# Mutating an antibody Fv against General stress protein

The target is General stress protein: MGIFDSVFGKKDKTVKEKKELPWIQLESMDQLEAIAENSKSKTQVIYKHSSTCGISRMVLNMFTEGYDTDLDIDLYFLTIQHHRDVSNAIEDKFGVRHESPQLLVLKNGEVVFHTSHGAIADTDFTQYL

The starting Fv, numbered sequentially along each chain: VH: QVQLVQSGAEVKKPGASVKVSCKAFGYTFTGHHMHWVRQAPGQGLEWVGAIRLRSGKTNYAQKFQGRVTMTRDTSISTAYMELSRLRSDDTAVYYCARGDPNKSYMGIWGQGTMVTVSS VL: DIQMTQSPSSVSASVGDRVTIACRASESYVEEVNWYQQRPGKAPQLLIYADSNLQSGVPSRFSGSGSGTDFTLTINSLQPEDFATYYCQQRFLGIYTFGGGTKLEIK

A model of the two together, with the target as the first chain:
Amino acid sequence: MGIFDSVFGKKDKTVKEKKELPWIQLESMDQLEAIAENSKSKTQVIYKHSSTCGISRMVLNMFTEGYDTDLDIDLYFLTIQHHRDVSNAIEDKFGVRHESPQLLVLKNGEVVFHTSHGAIADTDFTQYL
Amino acid sequence: QVQLVQSGAEVKKPGASVKVSCKAFGYTFTGHHMHWVRQAPGQGLEWVGAIRLRSGKTNYAQKFQGRVTMTRDTSISTAYMELSRLRSDDTAVYYCARGDPNKSYMGIWGQGTMVTVSS
Amino acid sequence: DIQMTQSPSSVSASVGDRVTIACRASESYVEEVNWYQQRPGKAPQLLIYADSNLQSGVPSRFSGSGSGTDFTLTINSLQPEDFATYYCQQRFLGIYTFGGGTKLEIK
Repeated sequence: MGIFDSVFGKKDKTVKEKKELPWIQLESMDQLEAIAENSKSKTQVIYKHSSTCGISRMVLNMFTEGYDTDLDIDLYFLTIQHHRDVSNAIEDKFGVRHESPQLLVLKNGEVVFHTSHGAIADTDFTQYL
Repeated sequence: QVQLVQSGAEVKKPGASVKVSCKAFGYTFTGHHMHWVRQAPGQGLEWVGAIRLRSGKTNYAQKFQGRVTMTRDTSISTAYMELSRLRSDDTAVYYCARGDPNKSYMGIWGQGTMVTVSS
Repeated sequence: DIQMTQSPSSVSASVGDRVTIACRASESYVEEVNWYQQRPGKAPQLLIYADSNLQSGVPSRFSGSGSGTDFTLTINSLQPEDFATYYCQQRFLGIYTFGGGTKLEIK
């Protein structure tokens, strides 16, 4: 530990406390069916993240900073490159053109809102609760 | 009817601060966002920032970061913009404008508040 | 921040003319553009949202189009009330940007 770290190390050594979202990993087709069913009683949200898209990390960071963790929703994270079968199934099942990154809000078995790219960072879930 | 009504014109000296208010009528205040947009005399529109009225979360244009503060009082359906360390080039009409959730546009505008900064 | 470049900065036209106003984004990340009309001494008013959708009450002589970095507003058969300043606007990562404006004047 350097002298610089000691002088600035209290809050600054921990750097900024990273906000932790209540992510549920979306990894299987069975989960996708459960999401559709559960959306009949509780709002379900799918965040499709690209590990290779140039702006995806920036969008995810901005979304994370703006997300209200008190929301009564189930928040799913899908890494597109790891689970392309699930990503393709979302497009097929709901008739929503694939985008990367993409956010989808489900209620009553249907997508009631979707957005992509930079617009994800501005999502307000108020009207979908 | 949906309406935004802003506070009256202000005259300030360089180095001072100004706080402009924007009162909302005819809709559920906290279900929306409030933008602030300014226009210097003879010039175009310049976005200053926005506030999500439910949470109080703000986004500011980089140019105003550190000099602007946007707040709201949900009990009286009123949004505020405070701009500090004023300079003559802050002379402008300041508009509030309502943003709808998950929309990129500003559909309802206040009448504007003229702020004049002169020595 | 994304820059929105409007052209022309001003245009003179006659009633009945067709006018096209261009707006170019500095980055291809711009997903959609909105258009506003501002009459002298008045607040701006939303005219077109999400590239091509007319706001309620806007006459069909107004149209918008575009994609990528290039967006346009077209006014067919200009009317006397159309002489105003027009602004494009976009949003990216929570930051909103207006074009510099196009003043439409009577010839």

All structures and binding outcomes here are predictions, with no affinity measurements behind them.

## Round 1

Glutamine goes in place of heavy-chain Asn102, and asparagine in place of light-chain Gly94. The starting design has no reliably modelled pose, so the partners of both residues are unknown. Predicted affinity decreases, and the start remains the parent. One mutation lengthens an amide side chain and the other restricts a flexible backbone, but the pose is still uncertain and neither can be singled out.

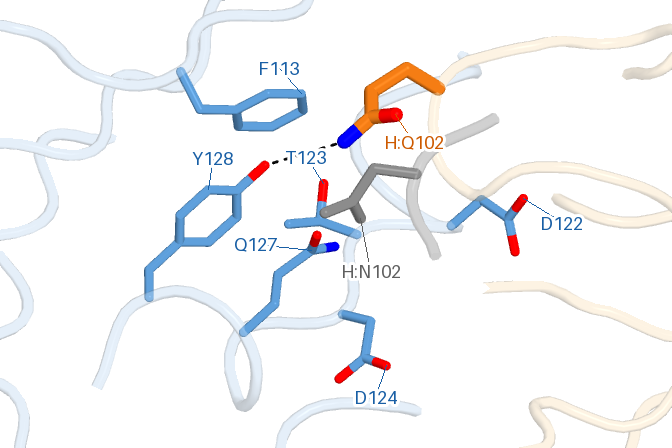
Glutamine (orange) in place of heavy-chain Asn102 (gray), with target residues including Phe113 and Asp124 in blue. Here and below, any dashes link polar atoms that lie close in one sampled model; the description keeps to bonds found in a majority of the models.

## Round 2

Lysine goes in place of heavy-chain Arg52 in CDR-H2, whose contacts are likewise undefined. The variant is a poorer predicted binder and is dropped. Lysine keeps the positive charge without the guanidinium group, but there is no dependable pose to show why that matters.

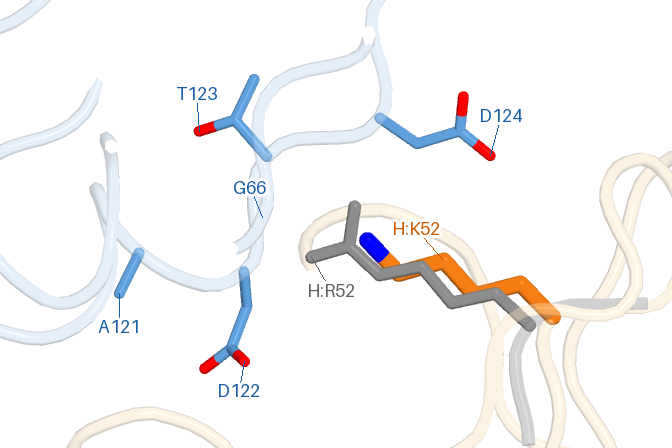
Lysine in place of heavy-chain Arg52, with target Gly66 and Ala121 to Asp124.

## Round 3

Leucine goes in place of heavy-chain Gly31, a CDR-H1 residue with no assignable partner. Predicted affinity increases, and this variant becomes the parent. The complex now has a defined pose, in which Leu31 grazes target Thr126. So light a contact hardly explains the gain; replacing glycine may also steady the loop.

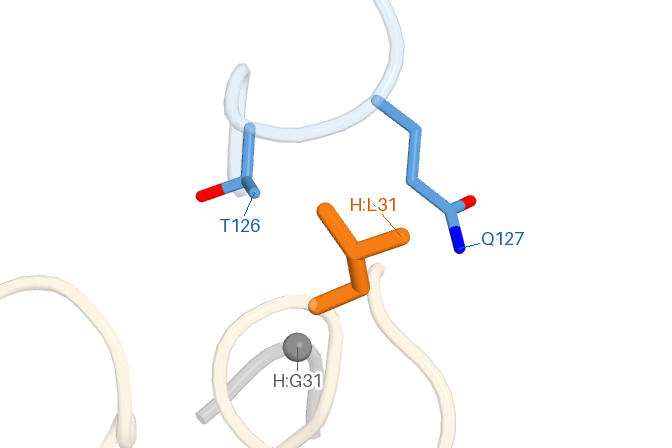
Leucine in place of heavy-chain Gly31, with target Thr126 and Gln127.

## Round 4

The mutation is glutamine in place of light-chain Phe92, whose ring extends from CDR-L3 to rest against target Ile55 and Gly118. Predicted affinity decreases sharply, so phenylalanine stays. The variant cannot be placed reliably on the target. A flexible polar amide is probably a poor substitute for a flat, nonpolar ring on this patch.

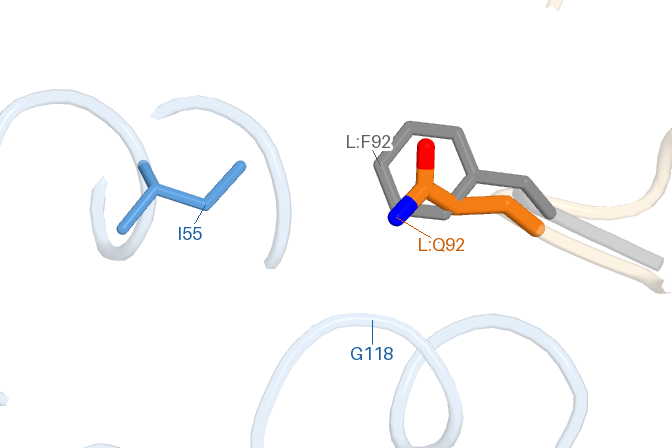
Glutamine in place of light-chain Phe92, with target Ile55 and Gly118.

## Round 5

Threonine goes in place of heavy-chain Asn102 in CDR-H3. The asparagine lies against target Phe113 and Asp124 and hydrogen-bonds to the Asp124 backbone. The result is a far poorer predicted binder, and the parent stands. No clear pose remains. Threonine is also polar, but its short, branched side chain may not reach the backbone as the amide does.

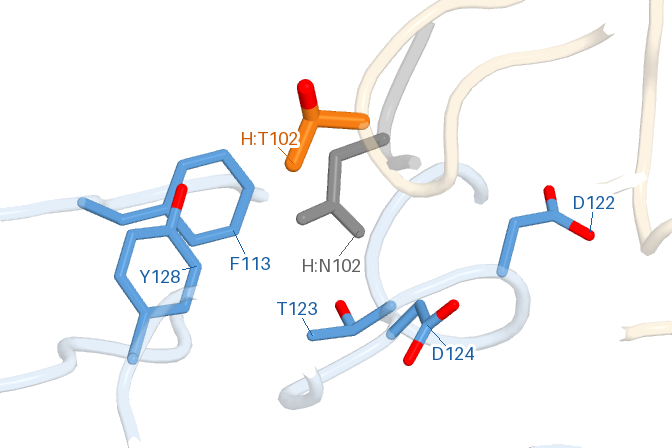
Threonine in place of heavy-chain Asn102, laid onto the parent's pose, with target Phe113 and Asp124.

## Round 6

This round pairs valine in place of heavy-chain Arg54 with lysine in place of light-chain Arg91. Arg54 forms a salt bridge with target Asp68 and leans on target Thr126, while Arg91 sits against target Asp122 in another salt bridge. Predicted affinity decreases greatly, and both arginines are kept. The variant's pose is uncertain. Valine cannot form a salt bridge and lysine would alter the geometry of one, so either or both could be responsible.

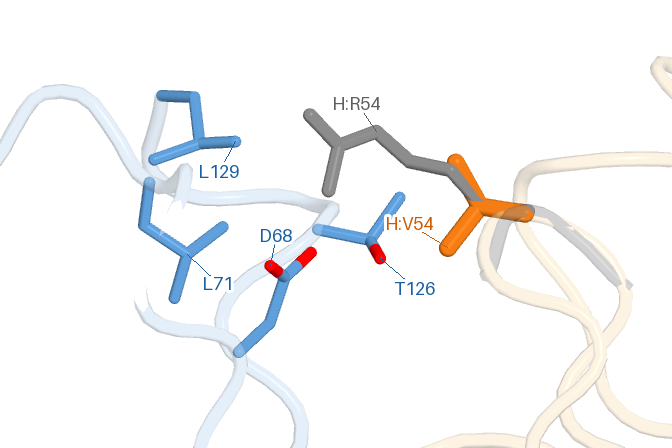
Valine in place of heavy-chain Arg54, laid onto the parent's pose, with target Asp68, Leu71, Thr126 and Leu129.

## Round 7

Lysine in place of heavy-chain Arg52 is tried on the current parent, where the arginine hydrogen-bonds to the backbone of target Asp122 and Thr123 and rests on Asp124. This is a much poorer predicted binder and is set aside. The pose becomes undefined. Charge alone seems insufficient, perhaps because the broad guanidinium can span neighbouring carbonyls in a way that lysine's amine cannot.

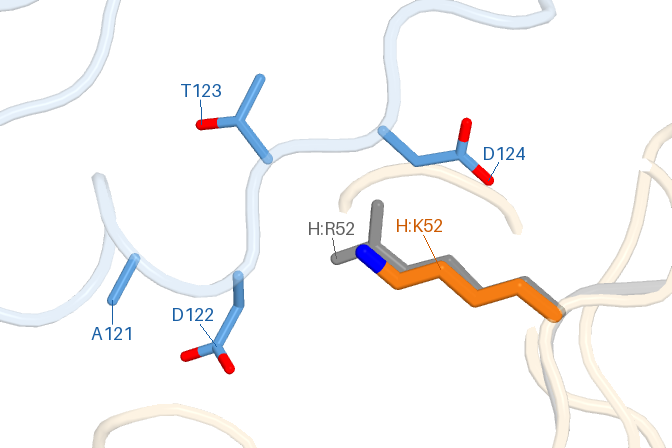
Lysine in place of heavy-chain Arg52, laid onto the parent's pose, with target Ala121 to Asp124.

## Round 8

Next comes tyrosine in place of heavy-chain Arg52, the partner of the target backbone at Asp122 and Thr123. Predicted affinity decreases steeply, leaving the parent unchanged. No trustworthy contacts emerge. Tyrosine offers bulk and a hydroxyl, but its rigid, neutral ring probably cannot reproduce arginine's hydrogen bonds.

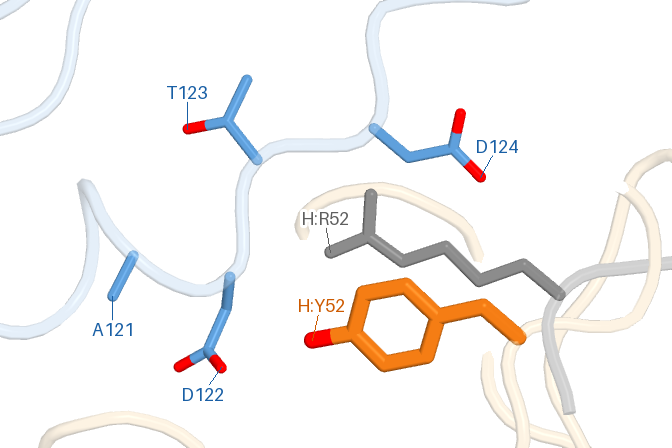
Tyrosine in place of heavy-chain Arg52, with target Ala121 to Asp124.

## Round 9

Tyrosine goes in place of heavy-chain Leu31, which only brushes target Thr126. The variant is a far poorer predicted binder, so leucine is retained. It has no settled pose, and losing that faint contact does not explain so large a change. Since leucine outperforms both glycine and tyrosine, the position may suit a medium-sized aliphatic side chain.

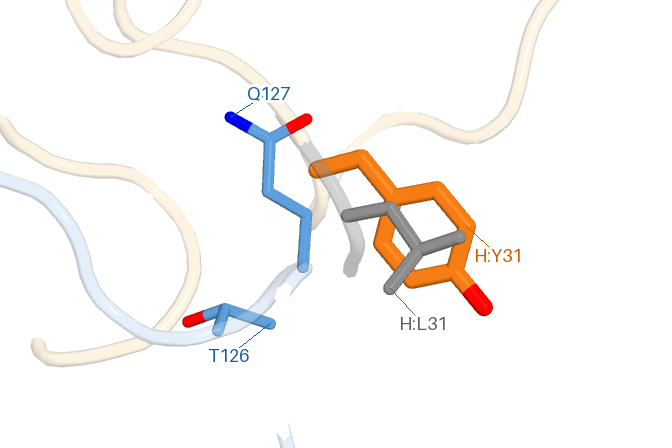
Tyrosine in place of heavy-chain Leu31, with target Thr126 and Gln127.

## Round 10

Serine goes in place of heavy-chain Arg52, which reaches the target stretch from Asp122 to Asp124. A large decrease in predicted affinity follows, and the mutation is discarded. The pose is unresolved, but serine is presumably too short to reach that backbone. Together with lysine and tyrosine, it suggests a need for the guanidinium itself.

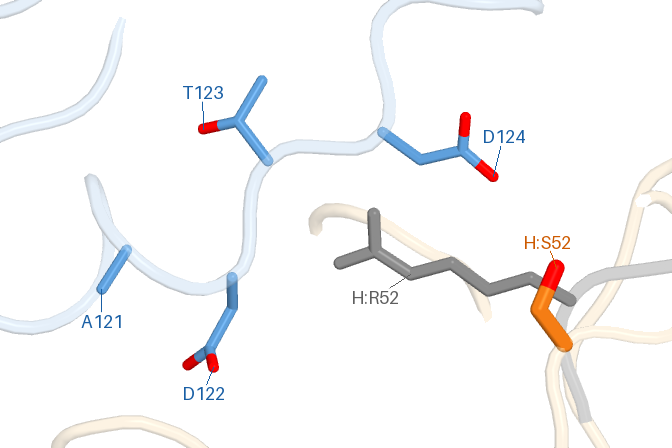
Serine in place of heavy-chain Arg52, with target Ala121 to Asp124.

## Round 11

In CDR-H3, lysine goes in place of heavy-chain Pro101, whose ring presses against target Asp124. Predicted affinity decreases markedly, and proline stays. The variant gives no reliable pose. Although a positive charge near an aspartate looks attractive, proline's compact shape and constrained backbone probably matter more here.

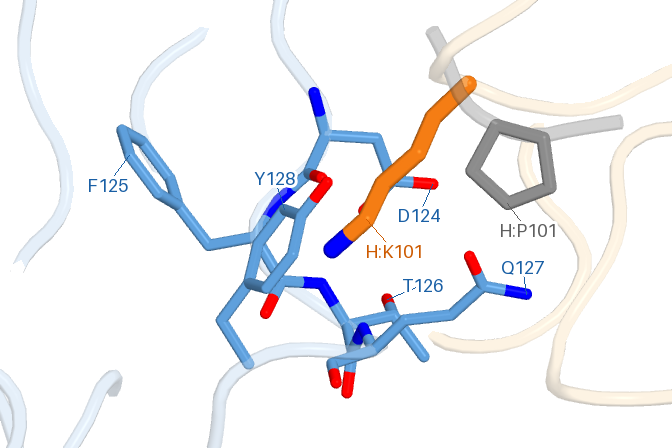
Lysine in place of heavy-chain Pro101, laid onto the parent's pose, with target Asp124 to Tyr128.

## Round 12

Serine goes in place of light-chain Glu31, a CDR-L1 residue that skims target Gly118 and Ala119. The variant is a better predicted binder and becomes the parent.

Ser31 lightly contacts target Ser116 through Ala119, and the pose shifts. Light-chain Tyr29 now meets target Met58 and forms a backbone-to-backbone hydrogen bond with target Gly118, while light-chain Glu32 hydrogen-bonds to target Thr115. In exchange, heavy-chain His33 loses its hold on target Asp124, and heavy-chain Arg52 its bond to the target Asp122 backbone. The smaller, neutral residue may help by letting its neighbours settle against the target.

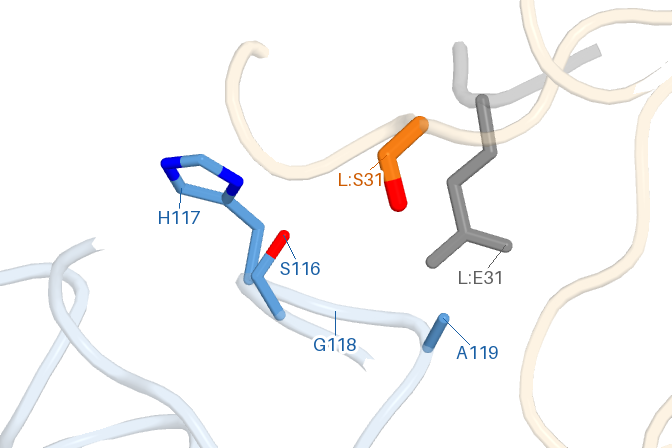
Serine in place of light-chain Glu31, with target Ser116 to Ala119.

## Round 13

Tyrosine goes in place of heavy-chain Lys57, a CDR-H2 residue with no persistent target contact. Predicted affinity increases, and the mutation is carried forward.

Tyr57 lies against target Glu65 and Gly66, and the pose moves again. Heavy-chain His33 regains its packing and hydrogen bond with target Asp124, and heavy-chain Arg52 bonds to the target Gly66 backbone. Light-chain Tyr29 gives up its recent contacts, and heavy-chain Asn102 stops packing against target Asp124. Glycine leaves the helix surface exposed, plausibly making a good seat for a flat ring.

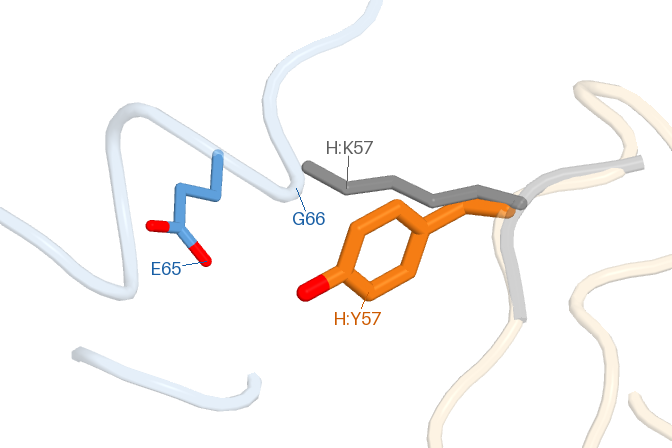
Tyrosine in place of heavy-chain Lys57, with the earlier binder laid onto the new pose beside target Glu65 and Gly66.

## Round 14

Phenylalanine goes in place of heavy-chain Asn102, which still touches target Phe113 and hydrogen-bonds to the target Asp124 backbone. This makes a far poorer predicted binder, so asparagine remains. No dependable pose supports an aromatic pairing with Phe113. Phenylalanine's side chain cannot make the hydrogen bond, and, as with threonine, the likely problem is losing a well-positioned amide.

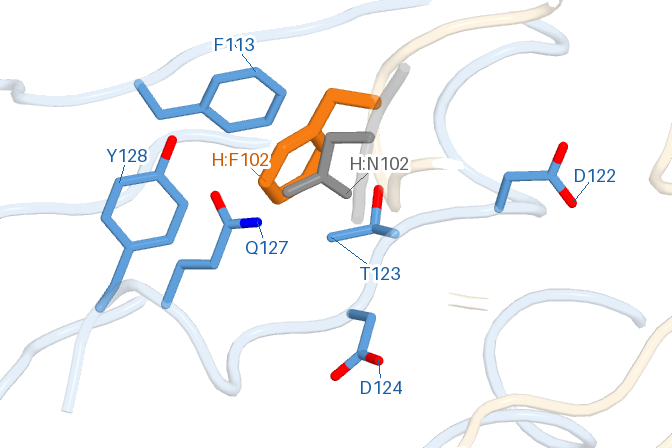
Phenylalanine in place of heavy-chain Asn102, with target residues including Phe113, Asp124 and Tyr128.

## Round 15

Tyrosine goes in place of heavy-chain Thr30, and glutamate returns in place of light-chain Ser31. In the parent, Thr30 grazes target Thr126, while Ser31 no longer has a consistent partner. Predicted affinity increases, making this the new parent.

Tyr30 makes no lasting target contact, and light-chain Glu31 only brushes target Ser116 through Ala119. Heavy-chain Leu31 now sits firmly against target Thr126, while heavy-chain Arg52 ceases to rest on target Asp124. The benefit may be indirect, and neither mutation can take the credit alone. Serine's earlier advantage may have depended on the pose of that round.

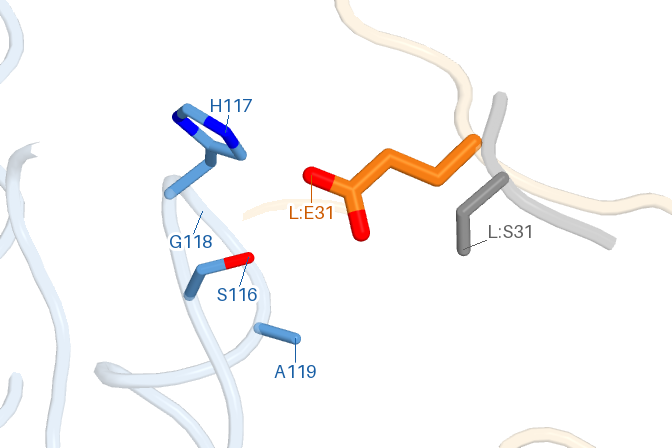
Glutamate in place of light-chain Ser31, with target Ser116 to Ala119.

## Round 16

Tyrosine goes in place of light-chain Arg91, the CDR-L3 residue that lies against target Asp122 and forms a salt bridge with it. Predicted affinity decreases sharply, and the parent is kept. The variant's placement is uncertain. A neutral ring cannot supply the charge pairing, which probably accounts for the loss.

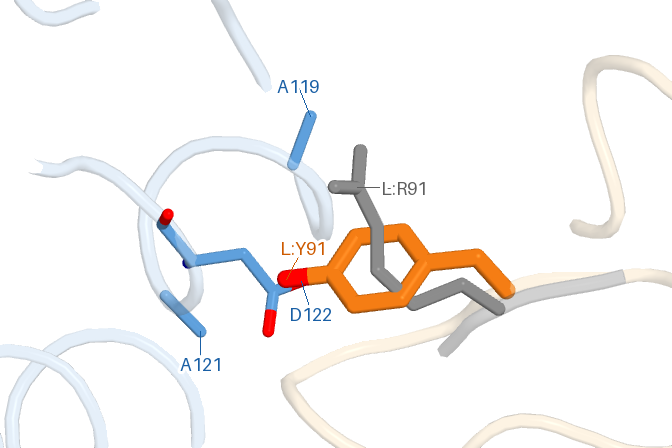
Tyrosine in place of light-chain Arg91, laid onto the parent's pose, with target Ala119, Ala121 and Asp122.

## Round 17

Aspartate goes in place of light-chain Gly94, whose backbone hydrogen-bonds to target Asp122. The variant is a poorer predicted binder and is not kept. The hydrogen bond survives, but the new carboxylate sits close to that of Asp122, so repulsion is the likely cost.

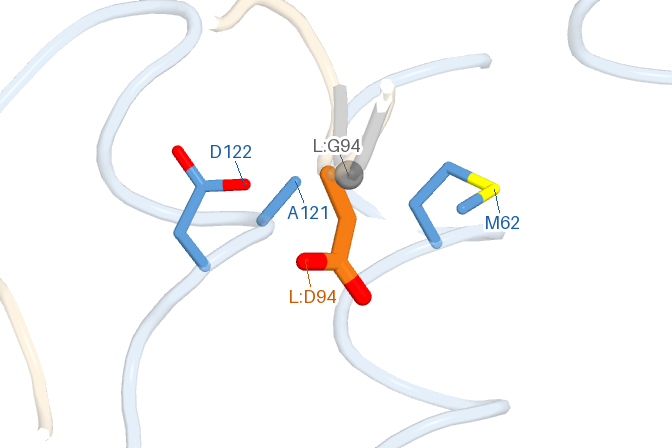
Aspartate in place of light-chain Gly94, with target Met62, Ala121 and Asp122.

## The best design and what the target favors

The best design is the parent from round 15: VH: QVQLVQSGAEVKKPGASVKVSCKAFGYTFYLHHMHWVRQAPGQGLEWVGAIRLRSGYTNYAQKFQGRVTMTRDTSISTAYMELSRLRSDDTAVYYCARGDPNKSYMGIWGQGTMVTVSS VL: DIQMTQSPSSVSASVGDRVTIACRASESYVEEVNWYQQRPGKAPQLLIYADSNLQSGVPSRFSGSGSGTDFTLTINSLQPEDFATYYCQQRFLGIYTFGGGTKLEIK

It is a far better predicted binder than the start and has a confidently modelled interface. It carries heavy-chain Tyr30, Leu31 and Tyr57, with the light chain back at its starting sequence.

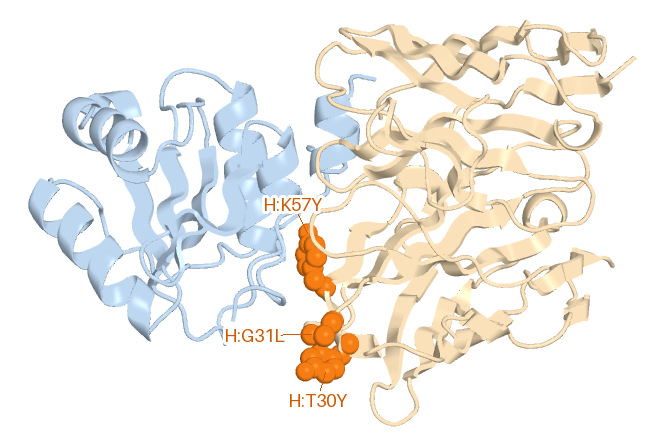
The final complex, with the target pale blue, the binder pale orange and side chains that differ from the start as orange spheres.

The predictions favor a precise polar fit around target Asp122 to Asp124. That means arginine at light-chain 91 for the salt bridge, arginine at heavy-chain 52 and asparagine at heavy-chain 102 for hydrogen bonds to the target backbone, and proline at heavy-chain 101 for close packing. Light-chain Gly94 and heavy-chain His33 also bond to this stretch, though His33 is never varied. Heavy-chain Arg54 pairs with target Asp68, but is tested only in a double mutation.

Around these contacts, the predictions favor nonpolar and aromatic packing: light-chain Phe92 on target Ile3, Ile55 and Gly118, heavy-chain Tyr57 on target Glu65 and Gly66, and heavy-chain Leu31 on target Thr126. Light-chain Leu93, which is not varied, covers target Val7, Val59 and Met62.

They disfavor a negative charge beside target Asp122, a polar amide at light-chain 92, and glycine or tyrosine at heavy-chain 31. They also caution against swaps that merely preserve charge or polarity, such as lysine at heavy-chain 52 or threonine at heavy-chain 102, where reach and hydrogen-bond geometry appear to matter too.